# Substitutions in a minibinder against Flavobacterium PncC

The target was the nicotinamide-nucleotide amidohydrolase PncC from Flavobacterium.

Target sequence: MPSEIVMKCSAALKRKKWNVSFAESVTAGRLASEFSMTKNSGAILRGGIVCYEAFVKEQLLHVPHEMIQKHSAESAEVTKLLAQQTAKLFNAKVTAAITGLSSPGGSETRQKPVGTIFFYIITPTEQIRHRELFHGTPEQIVMQAVDKTAQLIHDAIERL

Starting binder sequence: MTETIIEFNDPSEADAEFDRLVAKILKKIEDNDDDDDDDDKKYYGVSFEETKDGKYLVISIEKN

A model of the two together, with the target as the first chain:
């Protein structure tokens, strides 16, 4: 069952008649999957892309290679581009892109430890850049990122 | 949860505050690294929001 915040976010999207698309790196399809299990999924879930490797970010989402070299694929700058390209591709009212590090052995540094997740969310009324450090197993980190995405979208709708 | 919101007219000032808060979070994590608290791990997030009315918000979130 989706979490309470995912269910609330899905309901809020339906009330606004907004749909959503996702660009998922670290969450690797789990974000779209959790939203697909909500009662309102058919009304609000447009789709998404799993852009896990740099090849997908570069070739399908047109992130310049230089941006990935300069900032890393897990960064605020690349996450913003993923959101912008996905919004263009899917033409959904809301777009969320998520990158980050759920487990060791990747690009982690002292400034970007394991558990660091970058979010970029585009709605009709605002753009949100969010960075957060989560703790736990890889699955727990991914699920916290799913719930935070839902929270950010939900809160953006409730401020209207 | 404790949420603080700071509003800016200048995106460069908002970016600087965002970076300052991230650095502050990383320092808190480093200072508490060897303290294996129960399940009440420090939990910090930072947002930068640009609204269509030209405002820039920096939001920090702390979990106790």

All structures and binding effects described here were inferred by computation, not observed at the bench.

## S47R

The starting design served as the first parent sequence. Its S47, in strand 2, hydrogen-bonded to target H130 and was changed to arginine. Carrying S47R, the binder was predicted to attach less firmly. The mutant could not be placed reliably on the target, so no contacts explained the loss.

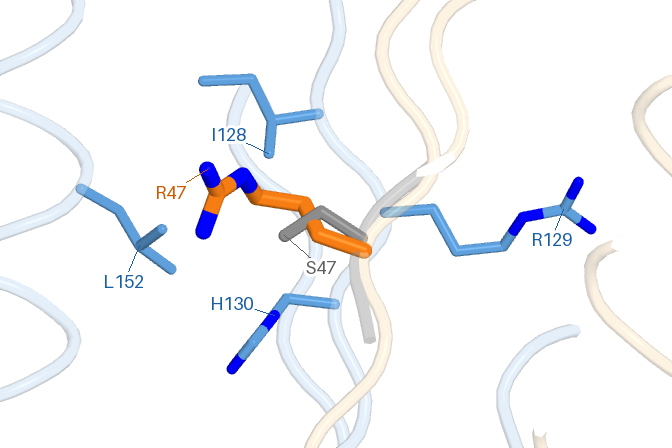
S47R near target I128, R129, H130 and L152, with the old side chain gray, the new one orange and target residues blue. In every panel, a dashed line is a polar contact in that particular model; some don't hold up in repeat predictions, and the text doesn't count them.

## L26D

Binder L26, in helix 1, rested against target Q111 and P113. Modeling suggested that, upon L26D, the binder lost affinity. No dependable bound structure emerged, but a short, charged side chain was probably a poor replacement for leucine's nonpolar surface.

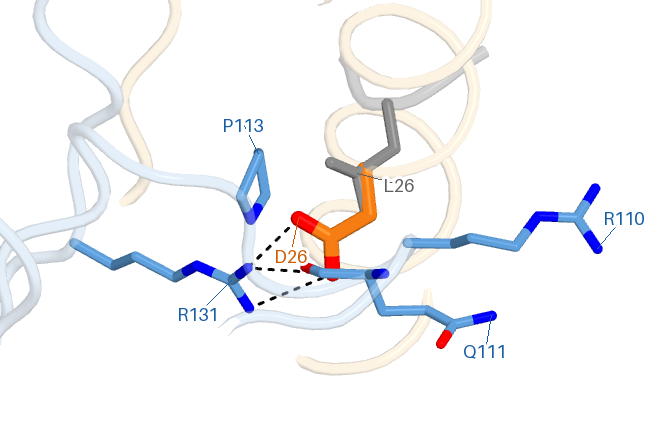
L26D with target R110, Q111, P113 and R131.

## Y44N

In strand 2, binder Y44 shared a backbone hydrogen bond with target L133. Once Y44N was introduced, the design became a much weaker binder in the prediction, with no well-defined position on the target. Asparagine can make the same backbone bond, so the ring may have mattered, perhaps by supporting the binder's own fold.

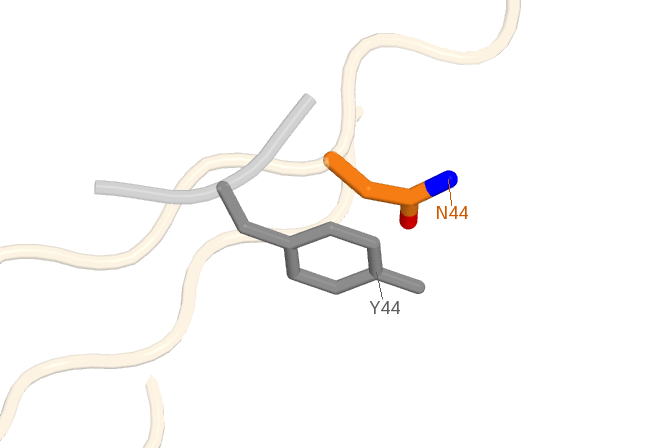
Y44N, with no target residue near enough to be drawn.

## V22Y, L26V and E30D

This mutant changed three helix 1 residues: V22, which touched target R131; L26, which touched Q111 and P113; and E30, which formed a salt bridge with R110. Swapped into the parent sequence, the set impaired predicted binding. The bound arrangement was uncertain, and the added bulk at 22 could not be separated from the shorter reach at 26 and 30.

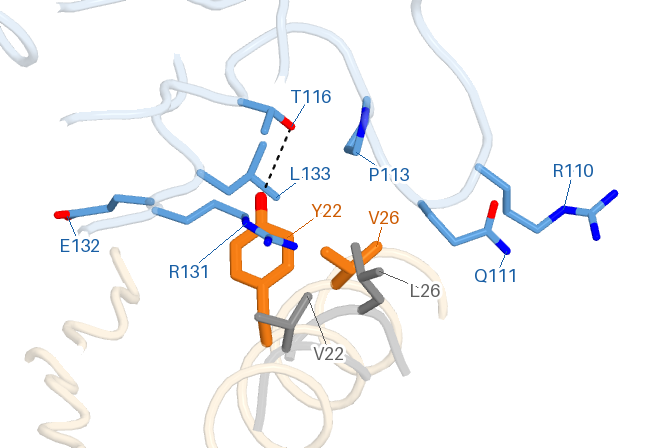
V22Y and L26V among target residues including R110, Q111, P113 and R131.

## S47R and E49I

Here S47R was paired with a second strand 2 substitution. Binder S47 hydrogen-bonded to target H130, while E49 lay against target I128 and paired with R159, but also sat near the like charge of E126. Binding-wise, the double mutant was predicted to be greatly improved, and it became the parent sequence.

R47 kept the H130 hydrogen bond and lay across target I128, H130 and L152, despite the nearby positive K148. I49 packed against target E126 and I128, and binder F18 gained contact with R129. Since S47R alone had hurt, E49I made the difference in that background, although it was never tested by itself. Relieving repulsion from E126 while offering I128 a nonpolar partner probably outweighed the lost salt bridge.

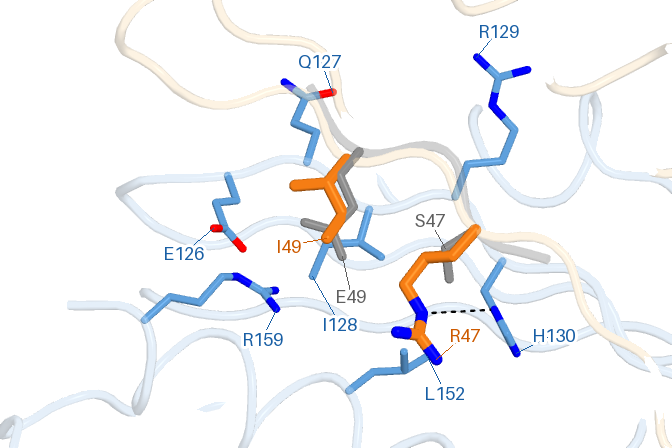
S47R and E49I with target residues including E126, I128, H130, L152 and R159.

## V22L, Y44W and V46F

Binder V22 touched target R131, while the backbone of Y44 bonded to L133 and that of V46 to H130 and R131. With all three enlarged, the binder was expected to attach far less firmly.

Those contacts survived, and W44 added packing on target R131 and L133. However, binder F18 lost contact with R129, as did binder I29 with L133. The larger side chains may have wedged the helix away, though none could be blamed individually.

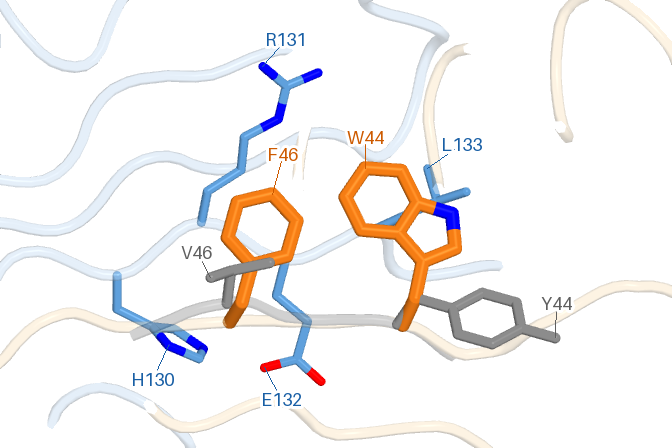
V46F and Y44W beside target H130, R131, E132 and L133.

## L26I

In the parent sequence, helix residue L26 now leaned on target Q111 alone. Modeling suggested that the binder retained about the same affinity upon L26I. Isoleucine made the same contact, consistent with a site suited to a medium-sized nonpolar side chain. Leucine stayed.

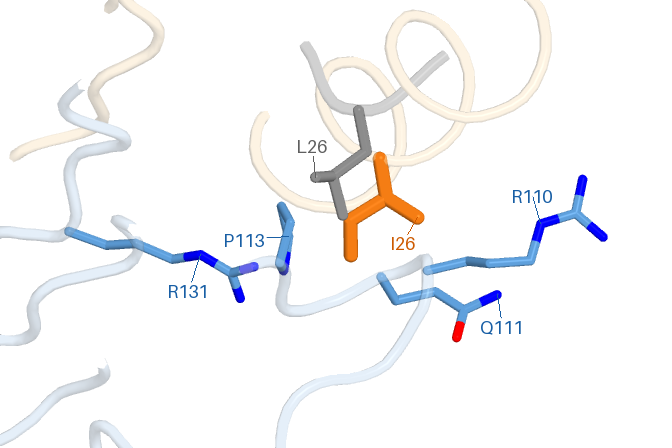
L26I near target R110, Q111, P113 and R131.

## F48Y

Binder F48, in strand 2, met target R129 through both packing and a backbone hydrogen bond. With F48Y introduced, the modeled binder was neither appreciably tighter nor weaker. Tyrosine preserved both interactions, and its hydroxyl apparently added nothing useful, so F48 was kept.

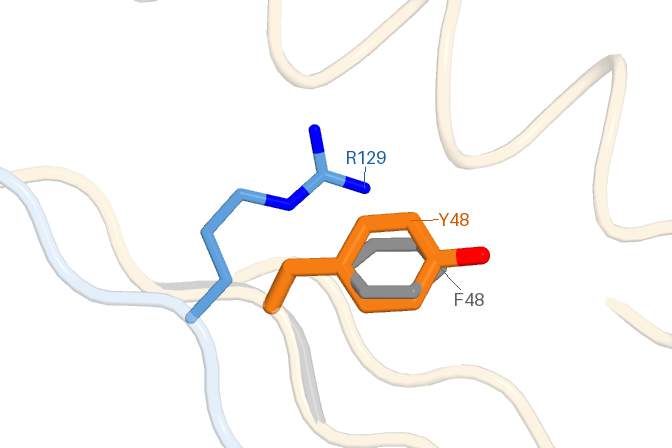
F48Y beside target R129.

## F48E and I49N

These substitutions made two strand 2 neighbors polar: F48, which lay against target R129, and I49, which covered E126 and I128. Placed in the parent sequence, they severely impaired computed binding.

E48 kept the backbone bond and formed a salt bridge with R129, while N49 hydrogen-bonded to E126 and still touched I128. Binder R47, however, lost its hydrogen bond to target H130. Polar groups must shed water to pair up, and the new bonds probably failed to repay that cost and the loss of nonpolar surface.

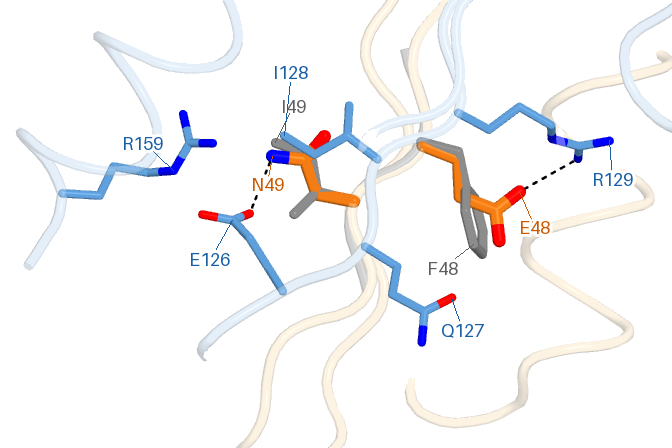
I49N and F48E with target E126, Q127, I128, R129 and R159.

## F18L and K52V

Binder F18, in helix 1, touched target R129. K52, in the loop after strand 2, rested on target P124 and T125 and bonded to the T125 backbone. Predicted binding improved in this mutant, and both substitutions were carried forward.

V52 kept the bond and packing with T125, whereas L18 only grazed R129. Binder I29 gained contact with target Q111 and P113, and E30 with Q111. Meanwhile, binder D15 lost its salt bridge to R129, F48 its packing on R129, and V22 its contact with R131. The helix may have settled toward the target's Q111 loop, but neither substitution could be credited alone.

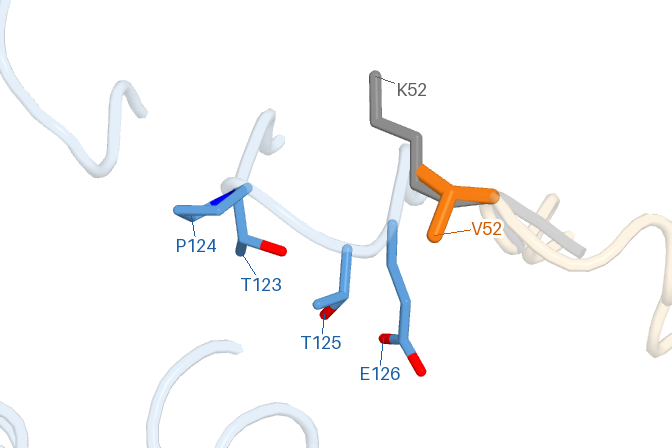
K52V alongside target T123, P124, T125 and E126.

## V22E

Helix residue V22 now had no consistent partner on the target. Carrying V22E, the binder was predicted to hold on more firmly, and this mutant became the parent sequence. E22 formed a salt bridge with target R129. The likely benefit was a negative charge, on a side chain long enough to reach, beside an arginine that had lost its pairing with binder D15.

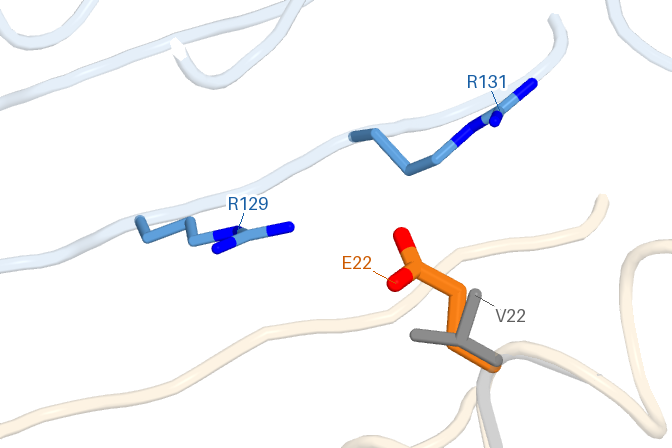
V22E with target R129 and R131.

## E22Q, D33S and Y43M

In helix 1, binder E22 and D33 formed salt bridges with target R129 and R110, respectively, while strand residue Y43 lay on F134 and H135. Modeling suggested that the three substitutions together cost affinity.

Q22 made no lasting contact, S33 offered R110 only a hydrogen bond, and M43 touched F134 but not H135. Either the lost charge pairing or the reduced packing could have been responsible.

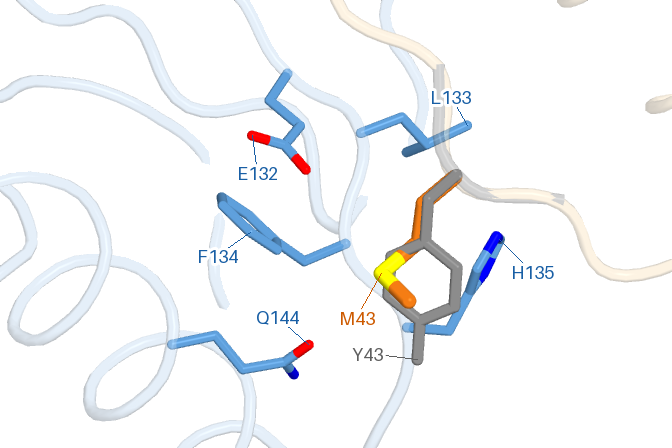
Y43M near target E132, L133, F134, H135 and Q144.

## V52P

Binder V52 sat against target T125 and hydrogen-bonded to its backbone. Once V52P was introduced, predicted binding became far weaker. No trustworthy complex was obtained. Proline lacks an amide hydrogen and restricts the main chain, so it plausibly disrupted backbone pairing just past the strand's end.

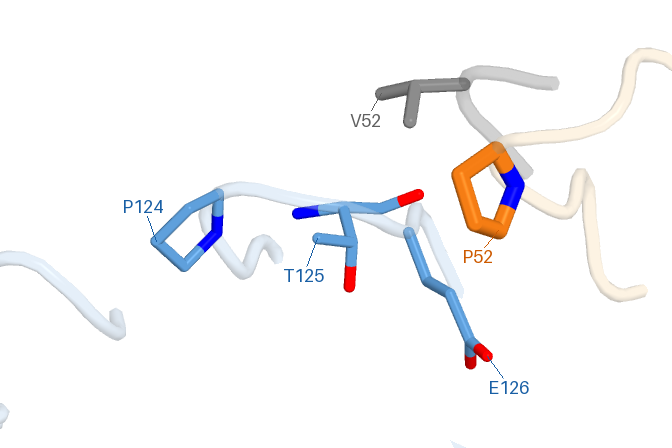
V52P beside target P124, T125 and E126.

## L26W and V46H

Binder L26 contacted target Q111 from the helix, and V46 made backbone bonds to H130 and R131 from the strand. Swapped into the parent sequence, the two ring-bearing residues sharply reduced modeled binding.

Both kept the old contacts, and H46 and binder E22 each gained an interaction with target R131. Farther along the helix, however, E30 lost its backbone bond to target R110 and its packing on Q111, and D34 lost its R110 salt bridge. The extra bulk may have lifted that end of the helix off the target loop.

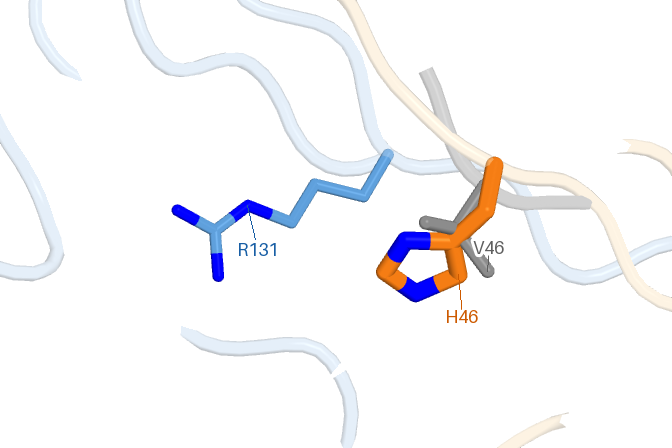
V46H next to target R131.

## Y43R, Y44N and V52F

Binder Y43 rested on target F134 and H135, Y44 paired with the L133 backbone, and V52 engaged T125. In terms of predicted binding, this mutant was heavily impaired.

R43 still touched F134 and gained a salt bridge to target E132, but approached the positive K148. N44 and F52 kept their backbone bonds, F52 spread over target P124 through Q127, and binder E50 gained a hydrogen bond to Q127. These contacts did not readily explain so large a loss. Y44N, already damaging alone, was the likeliest suspect.

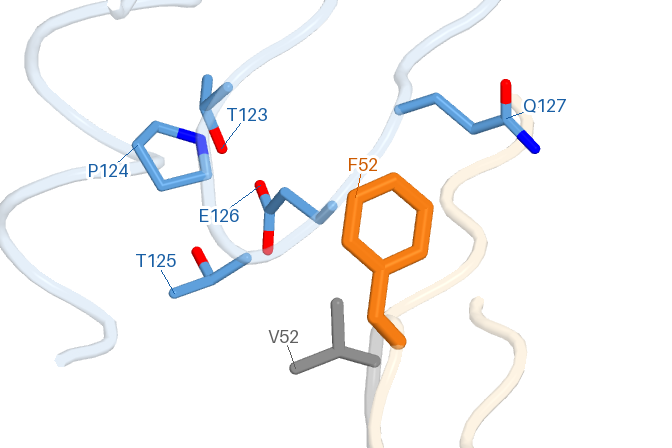
V52F with target T123 through Q127.

## E22D and E50D

Two binder glutamates were shortened: E22, salt-bridged to target R129, and strand residue E50, paired with the Q127 backbone. With both substitutions, the binder was expected to attach much less firmly. D50 kept its backbone bond, but D22 had no stable partner. Aspartate was probably too short at 22, and its lower preference for strands may also have hurt at 50.

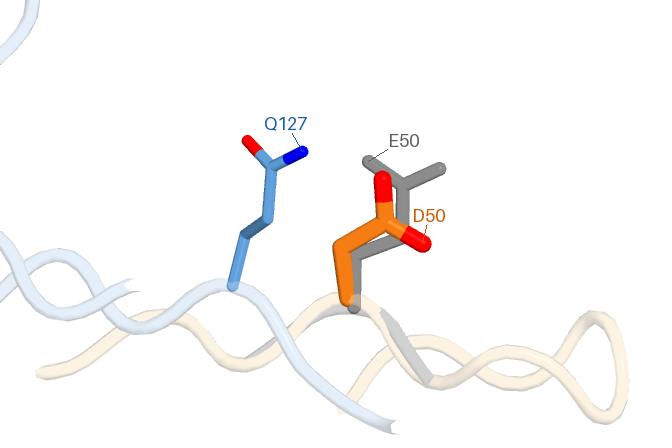
E50D beside target Q127.

## D34N and Y44E

Binder D34, at the end of helix 1, formed a salt bridge with target R110, and Y44 bonded to the L133 backbone. Modeling indicated a large loss of affinity upon D34N and Y44E.

N34 disengaged, and E44 scarcely reached L133. Binder I29 also lost L133, D33 its salt bridge to R110, and K42 its backbone bond to H135. New links from binder E30 to target Q111 and from binder K63 to E132 evidently did not compensate for loosening at both the helix end and the strand start.

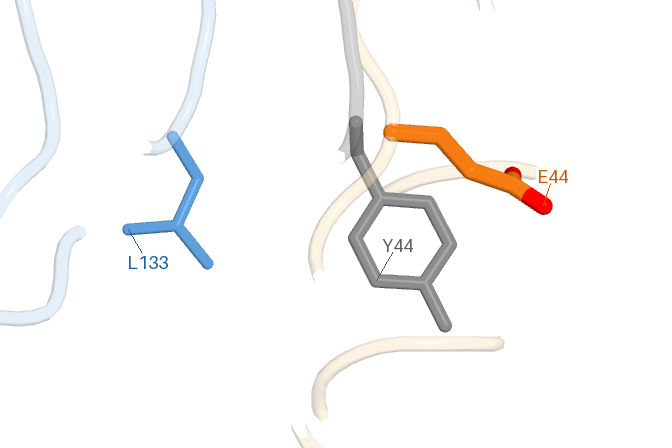
Y44E near target L133.

## D34S, K42I and R47Q

Binder D34 paired with target R110, loop residue K42 made a backbone bond to H135, and R47 spanned I128, H130 and L152. Once all three were replaced, the design was computed to be a far weaker binder.

I42 kept its bond, but S34 lost R110, and Q47 held I128 and H130 without reaching L152. Binder Y43 also came off target F134. The missing salt bridge and thinner packing were both plausible causes.

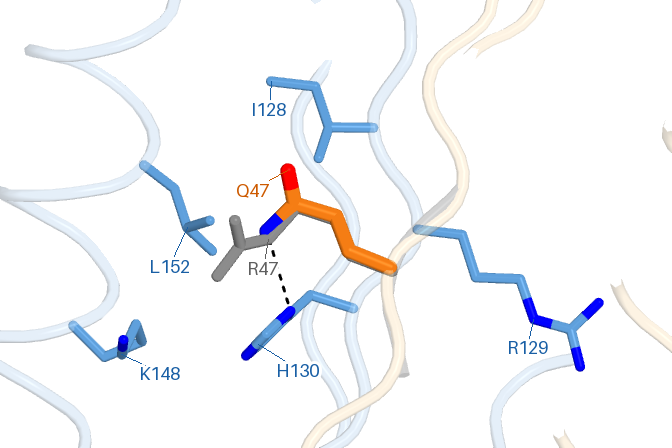
R47Q with target I128, R129, H130, K148 and L152.

## L18Y, D35I and V46L

Neither binder L18 in the helix nor D35 in the following loop contacted the target consistently, while V46 bonded through its backbone to target H130 and R131. Swapped into the parent sequence, the three substitutions boosted predicted binding and were kept.

Y18 packed against target R129, L46 preserved the backbone bonds, and I35 still had no regular partner. Binder E22 moved its salt bridge from R129 to R131, F48 regained packing on R129, and E30 added a hydrogen bond to Q111. Engaging R129 with two rings while E22 served R131 may have explained the gain, although no substitution was isolated.

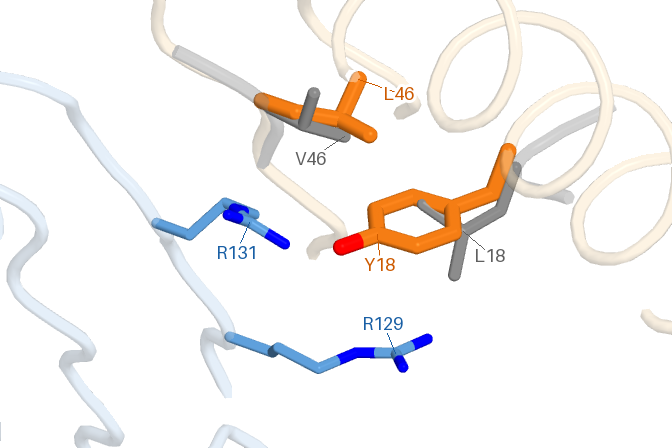
V46L and L18Y with target R129 and R131.

## The resulting design

That mutant was the best overall, with a confidently modeled interface and far better predicted binding than the start. Relative to the starting sequence, it carried F18Y, V22E, D35I, V46L, S47R, E49I and K52V.

Final binder sequence: MTETIIEFNDPSEADAEYDRLEAKILKKIEDNDDIDDDDDKKYYGLRFIETVDGKYLVISIEKN

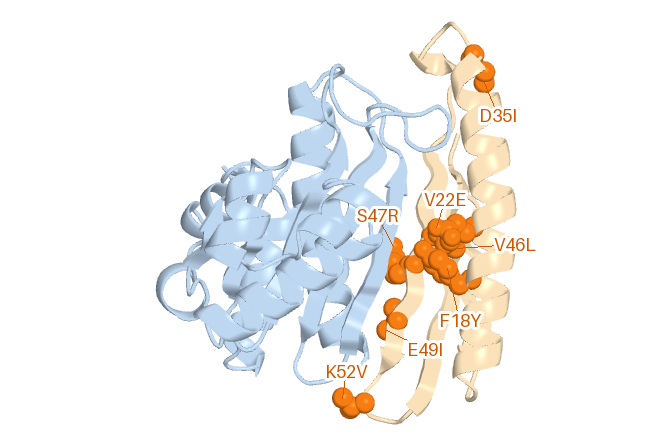
The whole final complex, with the target pale blue, the binder pale orange and side chains that differ from the start as orange spheres.

## What this target wants from a binder

The predictions favored a strand that paired with the target's backbone, with binder positions 44, 46, 48, 50 and 52 meeting target L133, R131, R129, Q127 and T125. Along it, they preferred tyrosines at 43 and 44, an aliphatic residue at 46, phenylalanine or tyrosine at 48, and valine at 52. The largest gain came from nonpolar I49 beside target E126 and I128, together with R47 reaching over H130 to L152.

On the helix, the best models placed tyrosine at 18 against target R129, glutamate at 22 within reach of R129 or R131, medium-sized nonpolar residues at 26 and 29 against the Q111 loop, and acidic residues near R110.

Single substitutions argued against proline at 52, asparagine at 44, aspartate at 26, and arginine at 47 while E49 remained. With less certainty about individual causes, the combined mutants argued against bulky rings at 26 and 46, small polar or acidic residues at 48 and 49, and shortening or neutralizing the helix's acidic side chains. Extra local contacts often failed to improve predicted binding when established ones were lost elsewhere.